# Minibinder design against a ComF family protein from Psychrilyobacter

The target was a ComF family protein from Psychrilyobacter, or possibly one domain of it, with this sequence: MKSLNHSIIRQLFFKNSCILCPEKAHDNLHYMCYNCHKSLRDTGNLKRFNDIYYLWNYDEKLKKIIEEYKFKNKLYIGELLFGLIGEELDKLIKKEKIDGIIPIPVSHKRLMERGFNQVEELLKFGGYSYIKTSRIKETNHMYELLNSEARRKNIKSAFKIERLKGLKKVLIIDDIITTGSTMKEFITEIKNNNDTIKIVVFTLALSKTAKKINLKMR

The starting design was a minibinder of 64 residues: MEQISANMLRLSEGDDYLYYSLRSDRIYPFARGEVLSRLYRRLREALAGFPGAEERLARVDAQR

The predicted pose of the binder on its target:
């Protein structure tokens, strides 16, 4: 059966169904029907909760899209997501006069598992320049140290962030903010090395938990 | 026609539109029927001025 390949087989079993509803996917969207795609677009206006900009409330639909993006068909889903967010992201950058974009880094473990940083890939789809940062390498040994009192005393920061010379206002981007603890730690490390920089926070989806705890990044 | 980033164009007619990726030549429609057909034609006209126009147009036409 040389005429069948992985793409054709996927089209027969997965591409023809919307990941969000029982309907068939649109031919150009591959994994989403027109109506679910339009519904995401219609609800994806730029919103703000305290000092956090976001597009969507994190729910089961957003969870499904982000999981599919992270682990399955990143090319089509990543570009589809950028098509949904790009105009609002561009407006935010202009509104806030952002002069640097910083995608939150993924852990070394997750980078090895997935092979990419999902926020970096969104920025690449849009052709944005961004500033790379990294997390301090997490190994099984390092993780075991983190479970003891000695580990807490020996770990200074989970992030490797250098001085961001010449930047006045940076936009930090993540895909989901739930409790905000990772984002707060990242902001602290940036401020430790760049005390005059203004920080704007943006996420694709913001959780109910973040709203219930009245999450603030400052 | 608006360029919403280095790699993404938007073409619209009223409340209907499409996005086009200059990176992958893929089309993401928010339009149907005759409106979508008109947007495809306008996209083809706009792409004639971009690098690699012949190959881009072939990939766009394959998506109709």
């Amino acid at each position: 059966m040389k005429s069948l390949n992985h793409s054709i087989i996927r089209q027969l079993f997965f591409k023809n169904s919307c990941i969000l509803c029982p309907e068939k996917a649109h031919d150009n969207l591959h994994y989403m029907c027109y109506n679910c795609h339009k519904s995401l677009r219609d609800t994806g206006n730029l919103k703000r909760f305290n000092d956090i900009y976001y597009l969507w409330n994190y729910d089961e639909k957003l969870k499904k899209i982000i999981e599919e993006y992270k682990f399955k068909n990143k090319l089509y889903i990543g570009e589809l997501l950028f098509g949904l967010i790009g105009e609002e992201l561009d407006k935010l950058i202009k509104k806030e006069k952002i002069d640097g974009i910083i995608p939150i880094p993924v852990s070394h473990k997750r980078l090895m598992e997935r092979g990419f940083n999902q926020v970096e890939e969104l920025l690449k789809f849009g052709g944005y320049s961004y500033i790379k940062t990294s997390r301090i390498k997490e190994t099984n040994h390092m993780y075991e140290l983190l479970n003891s009192e000695a580990r807490r005393k020996n770990i200074k920061s989970a992030f490797k962030i250098e001085r961001l010379k010449g930047l006045k206002k940076v936009l930090i981007i993540d895909d989901i903010i739930t409790t905000g603890s990772t984002m707060k730690e990242f902001i602290t490390e940036i401020k430790n090395n760049n005390d005059t920089i203004k920080i704007v926070v943006f996420t694709l989806a913001l959780s109910k938990t973040a709203k219930k705890i009245n999450l603030k990044m400052r | 026609m608006e360029q919403i980033s280095a790699n993404m164009l938007r073409l619209s007619e009223g409340d209907d539109y499409l996005y086009y990726s200059l990176r992958s030549d893929r089309i993401y429609p928010f339009a149907r029927g005759e409106v979508l057909s008109r947007l495809y034609r306008r996209l083809r006209e706009a792409l004639a001025g971009f690098p690699g126009a012949e190959e881009r147009l072939a990939r766009v036409d394959a998506q109709r």

The site on the target was made up of helices and nearby loops. One part ran from the loop residues H26, L29 and H30 into a helix carrying Y34, H37, K38 and R41. Another was the helical stretch from L75 to D90, which mixed hydrophobic side chains such as Y76, L80 and F82 with the acidic E79 and E87. A further part lay around K124, F125, G126 and G127, where a helix ended in a loop.

Every structure and binding outcome described here was predicted by computation, not measured. In each round, a script made one change to the reference, meaning the best design up to that point, and the two were compared. The starting design was the first reference, and the model could not place it on the target with confidence.

## The binder's strands, loops and second helix

Round 1 made the change Y28K in the binder's fourth strand, where the tyrosine had no reliable contacts to inspect. The calculation disfavored the lysine, and it was dropped. The binder's position remained uncertain. A broad aromatic ring had given way to a flexible, charged chain, which may have removed a useful packing surface, though no contact could confirm this.

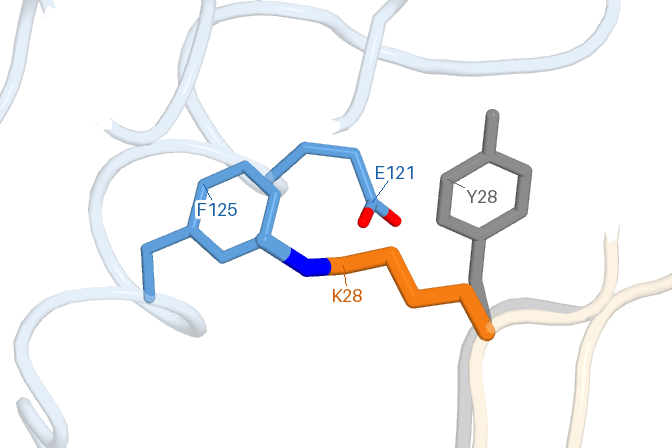
Y28K near target E121 and F125, with the old binder laid onto the new pose; in the close-ups the old side chain is gray, the new one orange and the target's residues blue. Here and below, any dashes link polar atoms that lie close in one sampled model; a bond that most other predictions lack is treated as absent in the text.

In round 2, S24E replaced a small polar residue in a binder loop with a longer, acidic one. The serine had no established partner on the target. This variant ranked worse and was not kept. It too lacked a dependable pose, so the effects of added length and negative charge could not be separated.

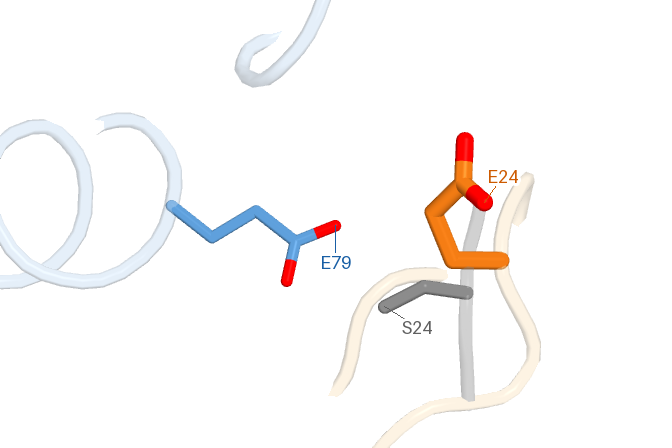
S24E in the binder, shown with target E79.

Round 3 tested S5D in the binder's first strand, at another serine whose contacts were unknown. The change was predicted to impair binding, so S5 stayed. No trustworthy interface emerged. Aspartate is generally a poor strand former and is costly to bury, and either property could have contributed.

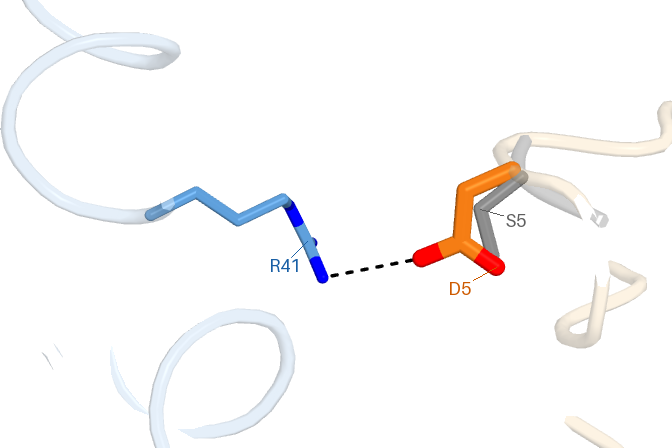
S5D and target R41, with the old binder laid onto the new pose.

Y17F, in round 4, removed the hydroxyl from a tyrosine in the binder's third strand while keeping the ring. What the tyrosine touched could not yet be said. By the model, the phenylalanine variant was less likely to bind, and it was set aside. Its placement was also uncertain, leaving no evidence that a particular hydrogen bond had been lost.

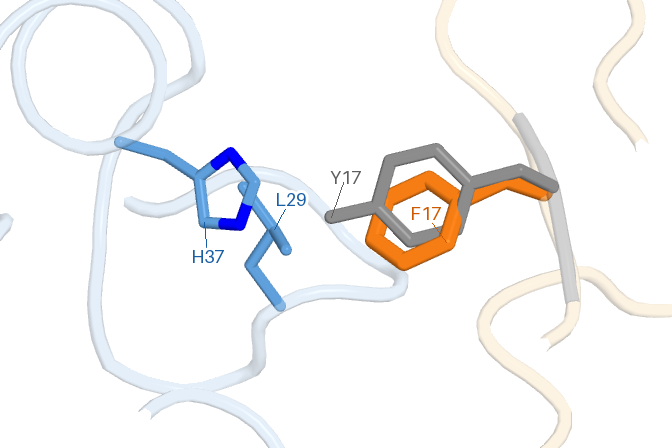
Y17F with target L29 and H37, the old binder laid onto the new pose.

Round 5 introduced N7W in the loop after the binder's first strand, where the asparagine had no defined contacts. The result ranked worse, and N7 was retained. The tryptophan gave no confident docking. Asparagine adopts turn conformations readily, so a bulky ring may have suited the loop less well.

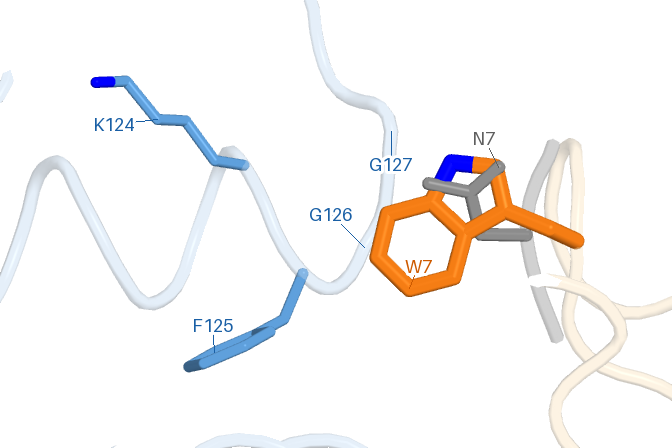
N7W beside target K124, F125, G126 and G127.

Round 6 returned to the binder's fourth strand with Y28T, the tyrosine's partners still being unknown. Threonine was disfavored by the calculation and discarded, with the pose unresolved. Threonine usually sits well in strands and retains a hydroxyl, yet it shared the outcome of lysine. The simplest inference covering both was that the aromatic ring mattered.

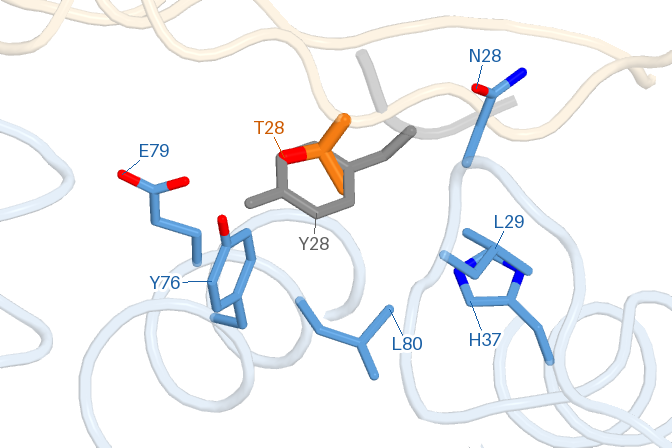
Y28T with target N28, L29, H37, Y76, E79 and L80.

In round 7, S24K put a positive charge on the binder loop, again replacing a serine with no known contacts. The model predicted impaired binding, and the reference stood. There was no reliable pose to examine. Since glutamate had also ranked worse here, the trouble may have been a long, charged side chain of either sign.

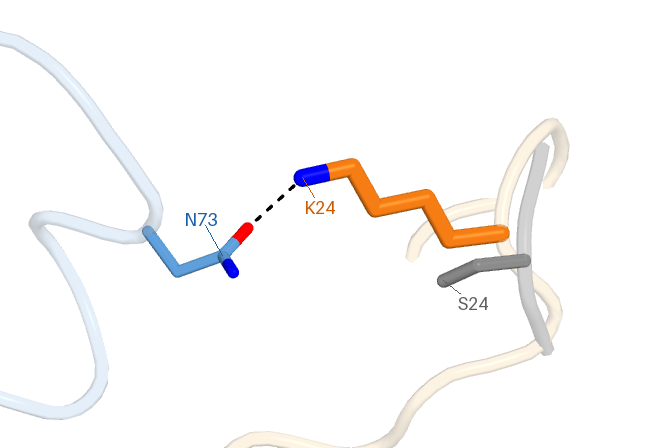
S24K and target N73, with the old binder laid onto the new pose.

Round 8 tried R32Y in the loop after the binder's fourth strand, where no partner could be assigned to the arginine. This design was less likely to bind, by the model, and was not carried forward. It remained without a settled position, so contacts offered no explanation.

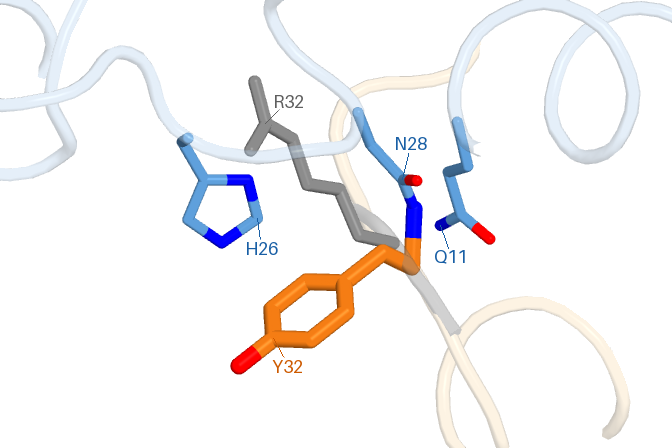
R32Y with target Q11, H26 and N28.

Round 9 made Q63A near the end of the binder's second helix, shortening a glutamine with no established target contacts. The ranking was essentially unchanged, and the starting design remained the reference. Docking was still uncertain. Both residues are comfortable in helices, and a position so close to the terminus may simply have had little influence.

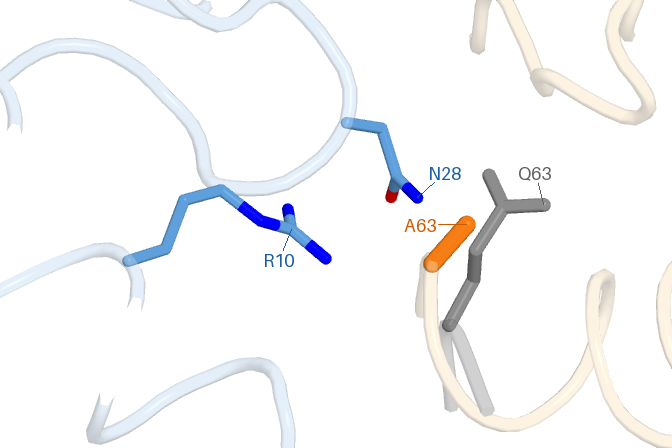
Q63A in the binder, shown with target R10 and N28.

## The binder's first loop and neighboring strands

Round 10 made A6K in the loop after the binder's first strand, where the alanine had no reliable contacts. The calculation favored this change, and it became part of the reference. The binder now had a confident pose. Its K6 formed a backbone-to-backbone hydrogen bond with target G126 and packed against target G127.

Glycines have no side chain to shield their backbone, so this target loop plausibly allowed a close approach. However, alanine could in principle have made the same backbone bond, and no salt bridge involving the lysine appeared. The contacts showed where the loop docked without fully explaining why lysine helped.

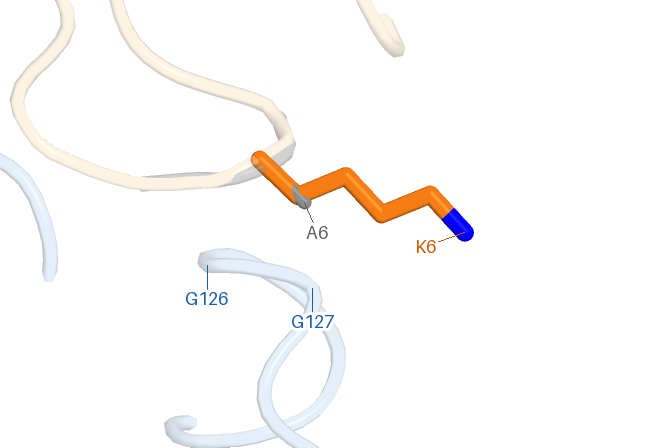
A6K beside target G126 and G127.

In round 11, Y17L replaced a tyrosine in the binder's third strand that only grazed target R41. The change was predicted to improve binding and was kept alongside A6K. Binder L17 packed against target R41, and the pose shifted. Binder S5 gained packing on target F82, while binder D15 gained a salt bridge with target K38 and a backbone hydrogen bond to target R41. In exchange, binder I4 and R10 stopped packing on target E87, and binder N7 lost a hydrogen bond to the backbone of target F125.

An arginine's stalk is nonpolar, and a compact leucine may have fitted against it better than a rigid ring. That would agree with the result for Y17F, although phenylalanine was tested in a design without a confident pose. With the whole binder moving, the gain could not be assigned to the leucine contact alone.

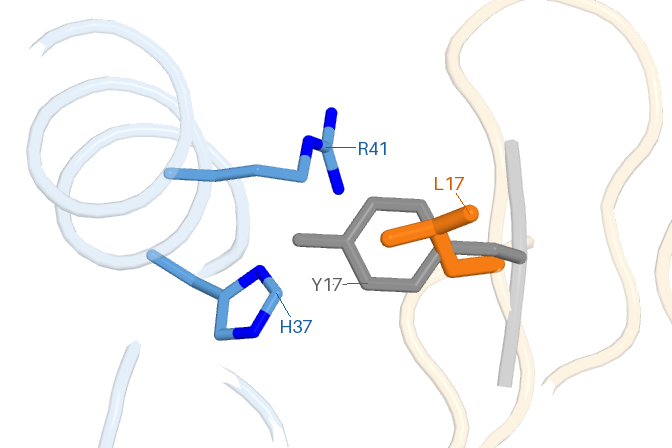
Y17L with target H37 and R41, the old binder laid onto the new pose.

Round 12 tested R10K in the binder's second strand, where the arginine formed a salt bridge with target E87. The variant ranked far worse, and R10 was retained. The model could no longer place the binder confidently, even though the positive charge was preserved. Arginine reaches farther than lysine and can meet a carboxylate with paired hydrogen bonds, so the interaction probably depended on geometry as well as charge.

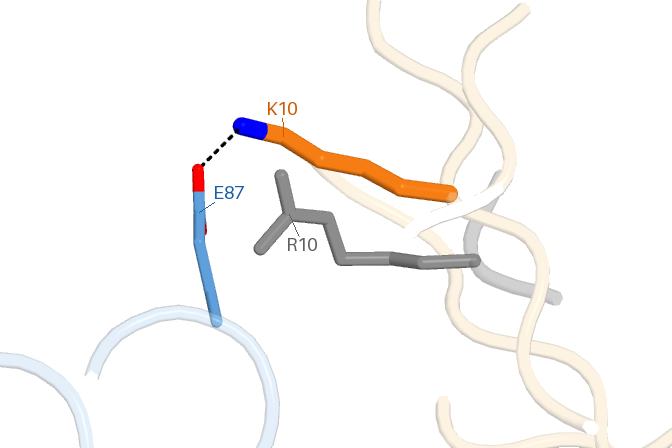
R10K in the binder, shown with target E87.

## The binder's third strand and the loop beyond it

Round 13 lengthened an acidic side chain in the binder's third strand with D16E. The aspartate both hydrogen-bonded to target Y34 and packed against it. The calculation showed no clear preference, so D16 stayed. The glutamate only brushed target Y34, and the hydrogen bond was gone. Its loss at little apparent cost suggested that this contact was a minor contributor.

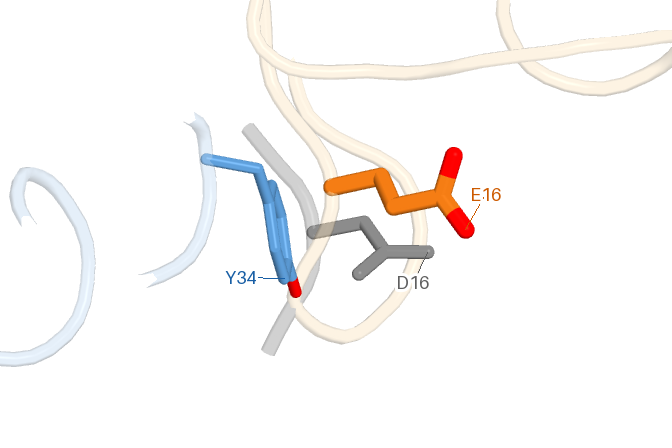
D16E in the binder, shown with target Y34.

In round 14, Y19T replaced a binder tyrosine that packed against target H37 and G83 and hydrogen-bonded to the backbone of G83. By the model, this variant was much less likely to bind, and it was dropped. The confident pose disappeared. A glycine in a helix leaves a shallow space that a flat ring can cover, and threonine was probably too short either to fill it or to deliver its hydroxyl to the backbone.

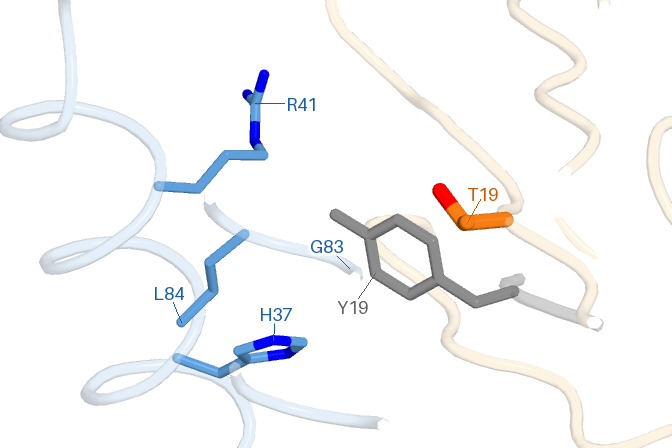
Y19T with target H37, R41, G83 and L84.

Round 15 tried Y19Q, offering a longer polar side chain in place of the same binder ring between target H37 and G83. It was strongly disfavored by the calculation, and the tyrosine stayed. Again no dependable pose remained. Greater reach and an amide capable of hydrogen bonding had not been enough. Together, the two variants suggested a need for aromatic bulk, although neither separated the value of the ring from that of its precisely placed hydroxyl.

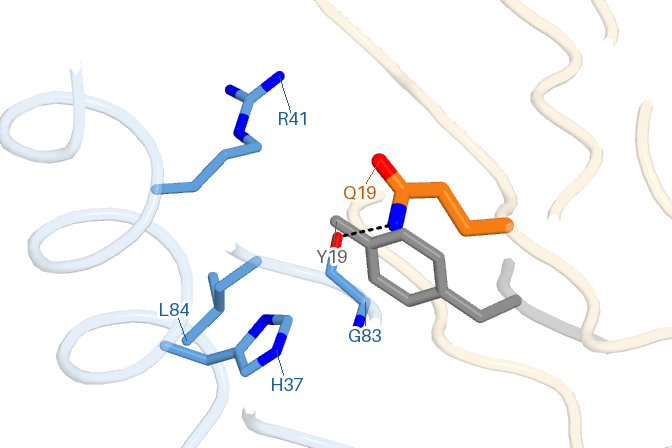
Y19Q with target H37, R41, G83 and L84.

Round 16 made R23Y in the loop after the binder's third strand, where the arginine packed against target K124 and F125. The change was predicted to improve binding greatly, and it was adopted. Binder Y23 kept the contact with target F125 and packed on target L75 instead of K124. Nearby, binder S24 gained packing on target L75, binder R26 gained a hydrogen bond to the backbone of target L29, and binder P29 came to rest on target D27. The salt bridge between binder D15 and target K38 was lost.

A ring probably suited the hydrophobic surface of target L75 and F125 better than a charged group did. Removing a positive charge from beside target K124 may also have helped. The neighboring gains suggested that the loop and the following strand had seated more closely.

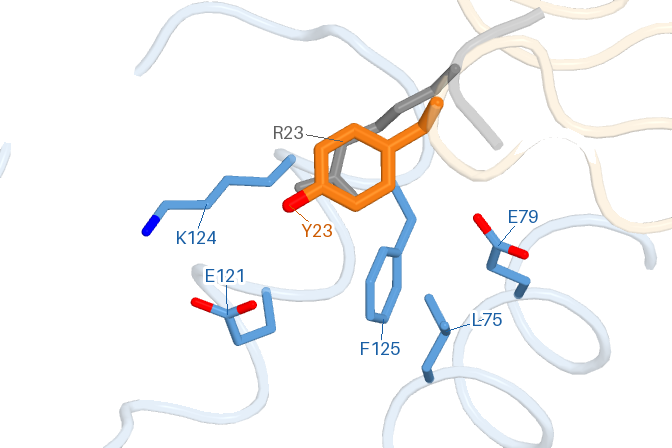
R23Y with target L75, E79, E121, K124 and F125.

## The assembled interface

The best design carried A6K, Y17L and R23Y. It ranked far better than the start and had a confident predicted interface. Its sequence was: MEQISKNMLRLSEGDDLLYYSLYSDRIYPFARGEVLSRLYRRLREALAGFPGAEERLARVDAQR

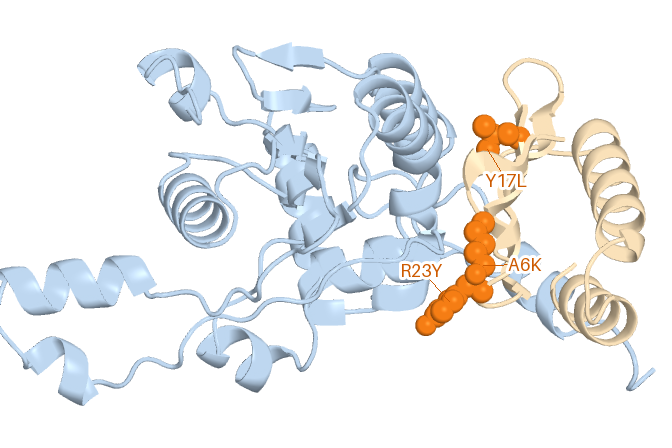
The final complex, with the target in pale blue, the binder in pale orange and the side chains that differ from the start as orange spheres.

This pose offered possible explanations for several early rounds. Binder Y28 packed on target H30, Y76 and E79 and hydrogen-bonded to E79, a combination that lysine or threonine would struggle to reproduce. Binder S24 also hydrogen-bonded to target E79 while lying against L75, perhaps leaving little room for a long side chain. Binder S5 and N7 both hydrogen-bonded to the target's backbone around K124 to G126. These were inferences from hindsight, since the early variants had no confident poses.

## What the predictions favored at this site

The predictions favored a binder that presented aromatic residues from its strands and an adjoining loop. The clearest preferences were tyrosine at binder position 19, against target H37 and G83, and tyrosine at 23, against target L75 and F125. Tyrosine at 28 had more tentative support. Binder F30 packed broadly around target H30, Y34, H37 and L80, but was never varied.

Around these rings, the model favored arginine at binder position 10 for target E87, leucine at 17 for target R41, and lysine at 6 beside target G126 and G127. Small polar residues at binder positions 5, 7 and 24 ranked above the replacements tried, while positions 16 and 63 each tolerated a substitution.

The changes most strongly disfavored were lysine at binder position 10 and threonine or glutamine at 19. On weaker evidence, the predictions also argued against aspartate at 5, tryptophan at 7, phenylalanine at 17, long charged residues at 24, loss of the ring at 28 and tyrosine at 32.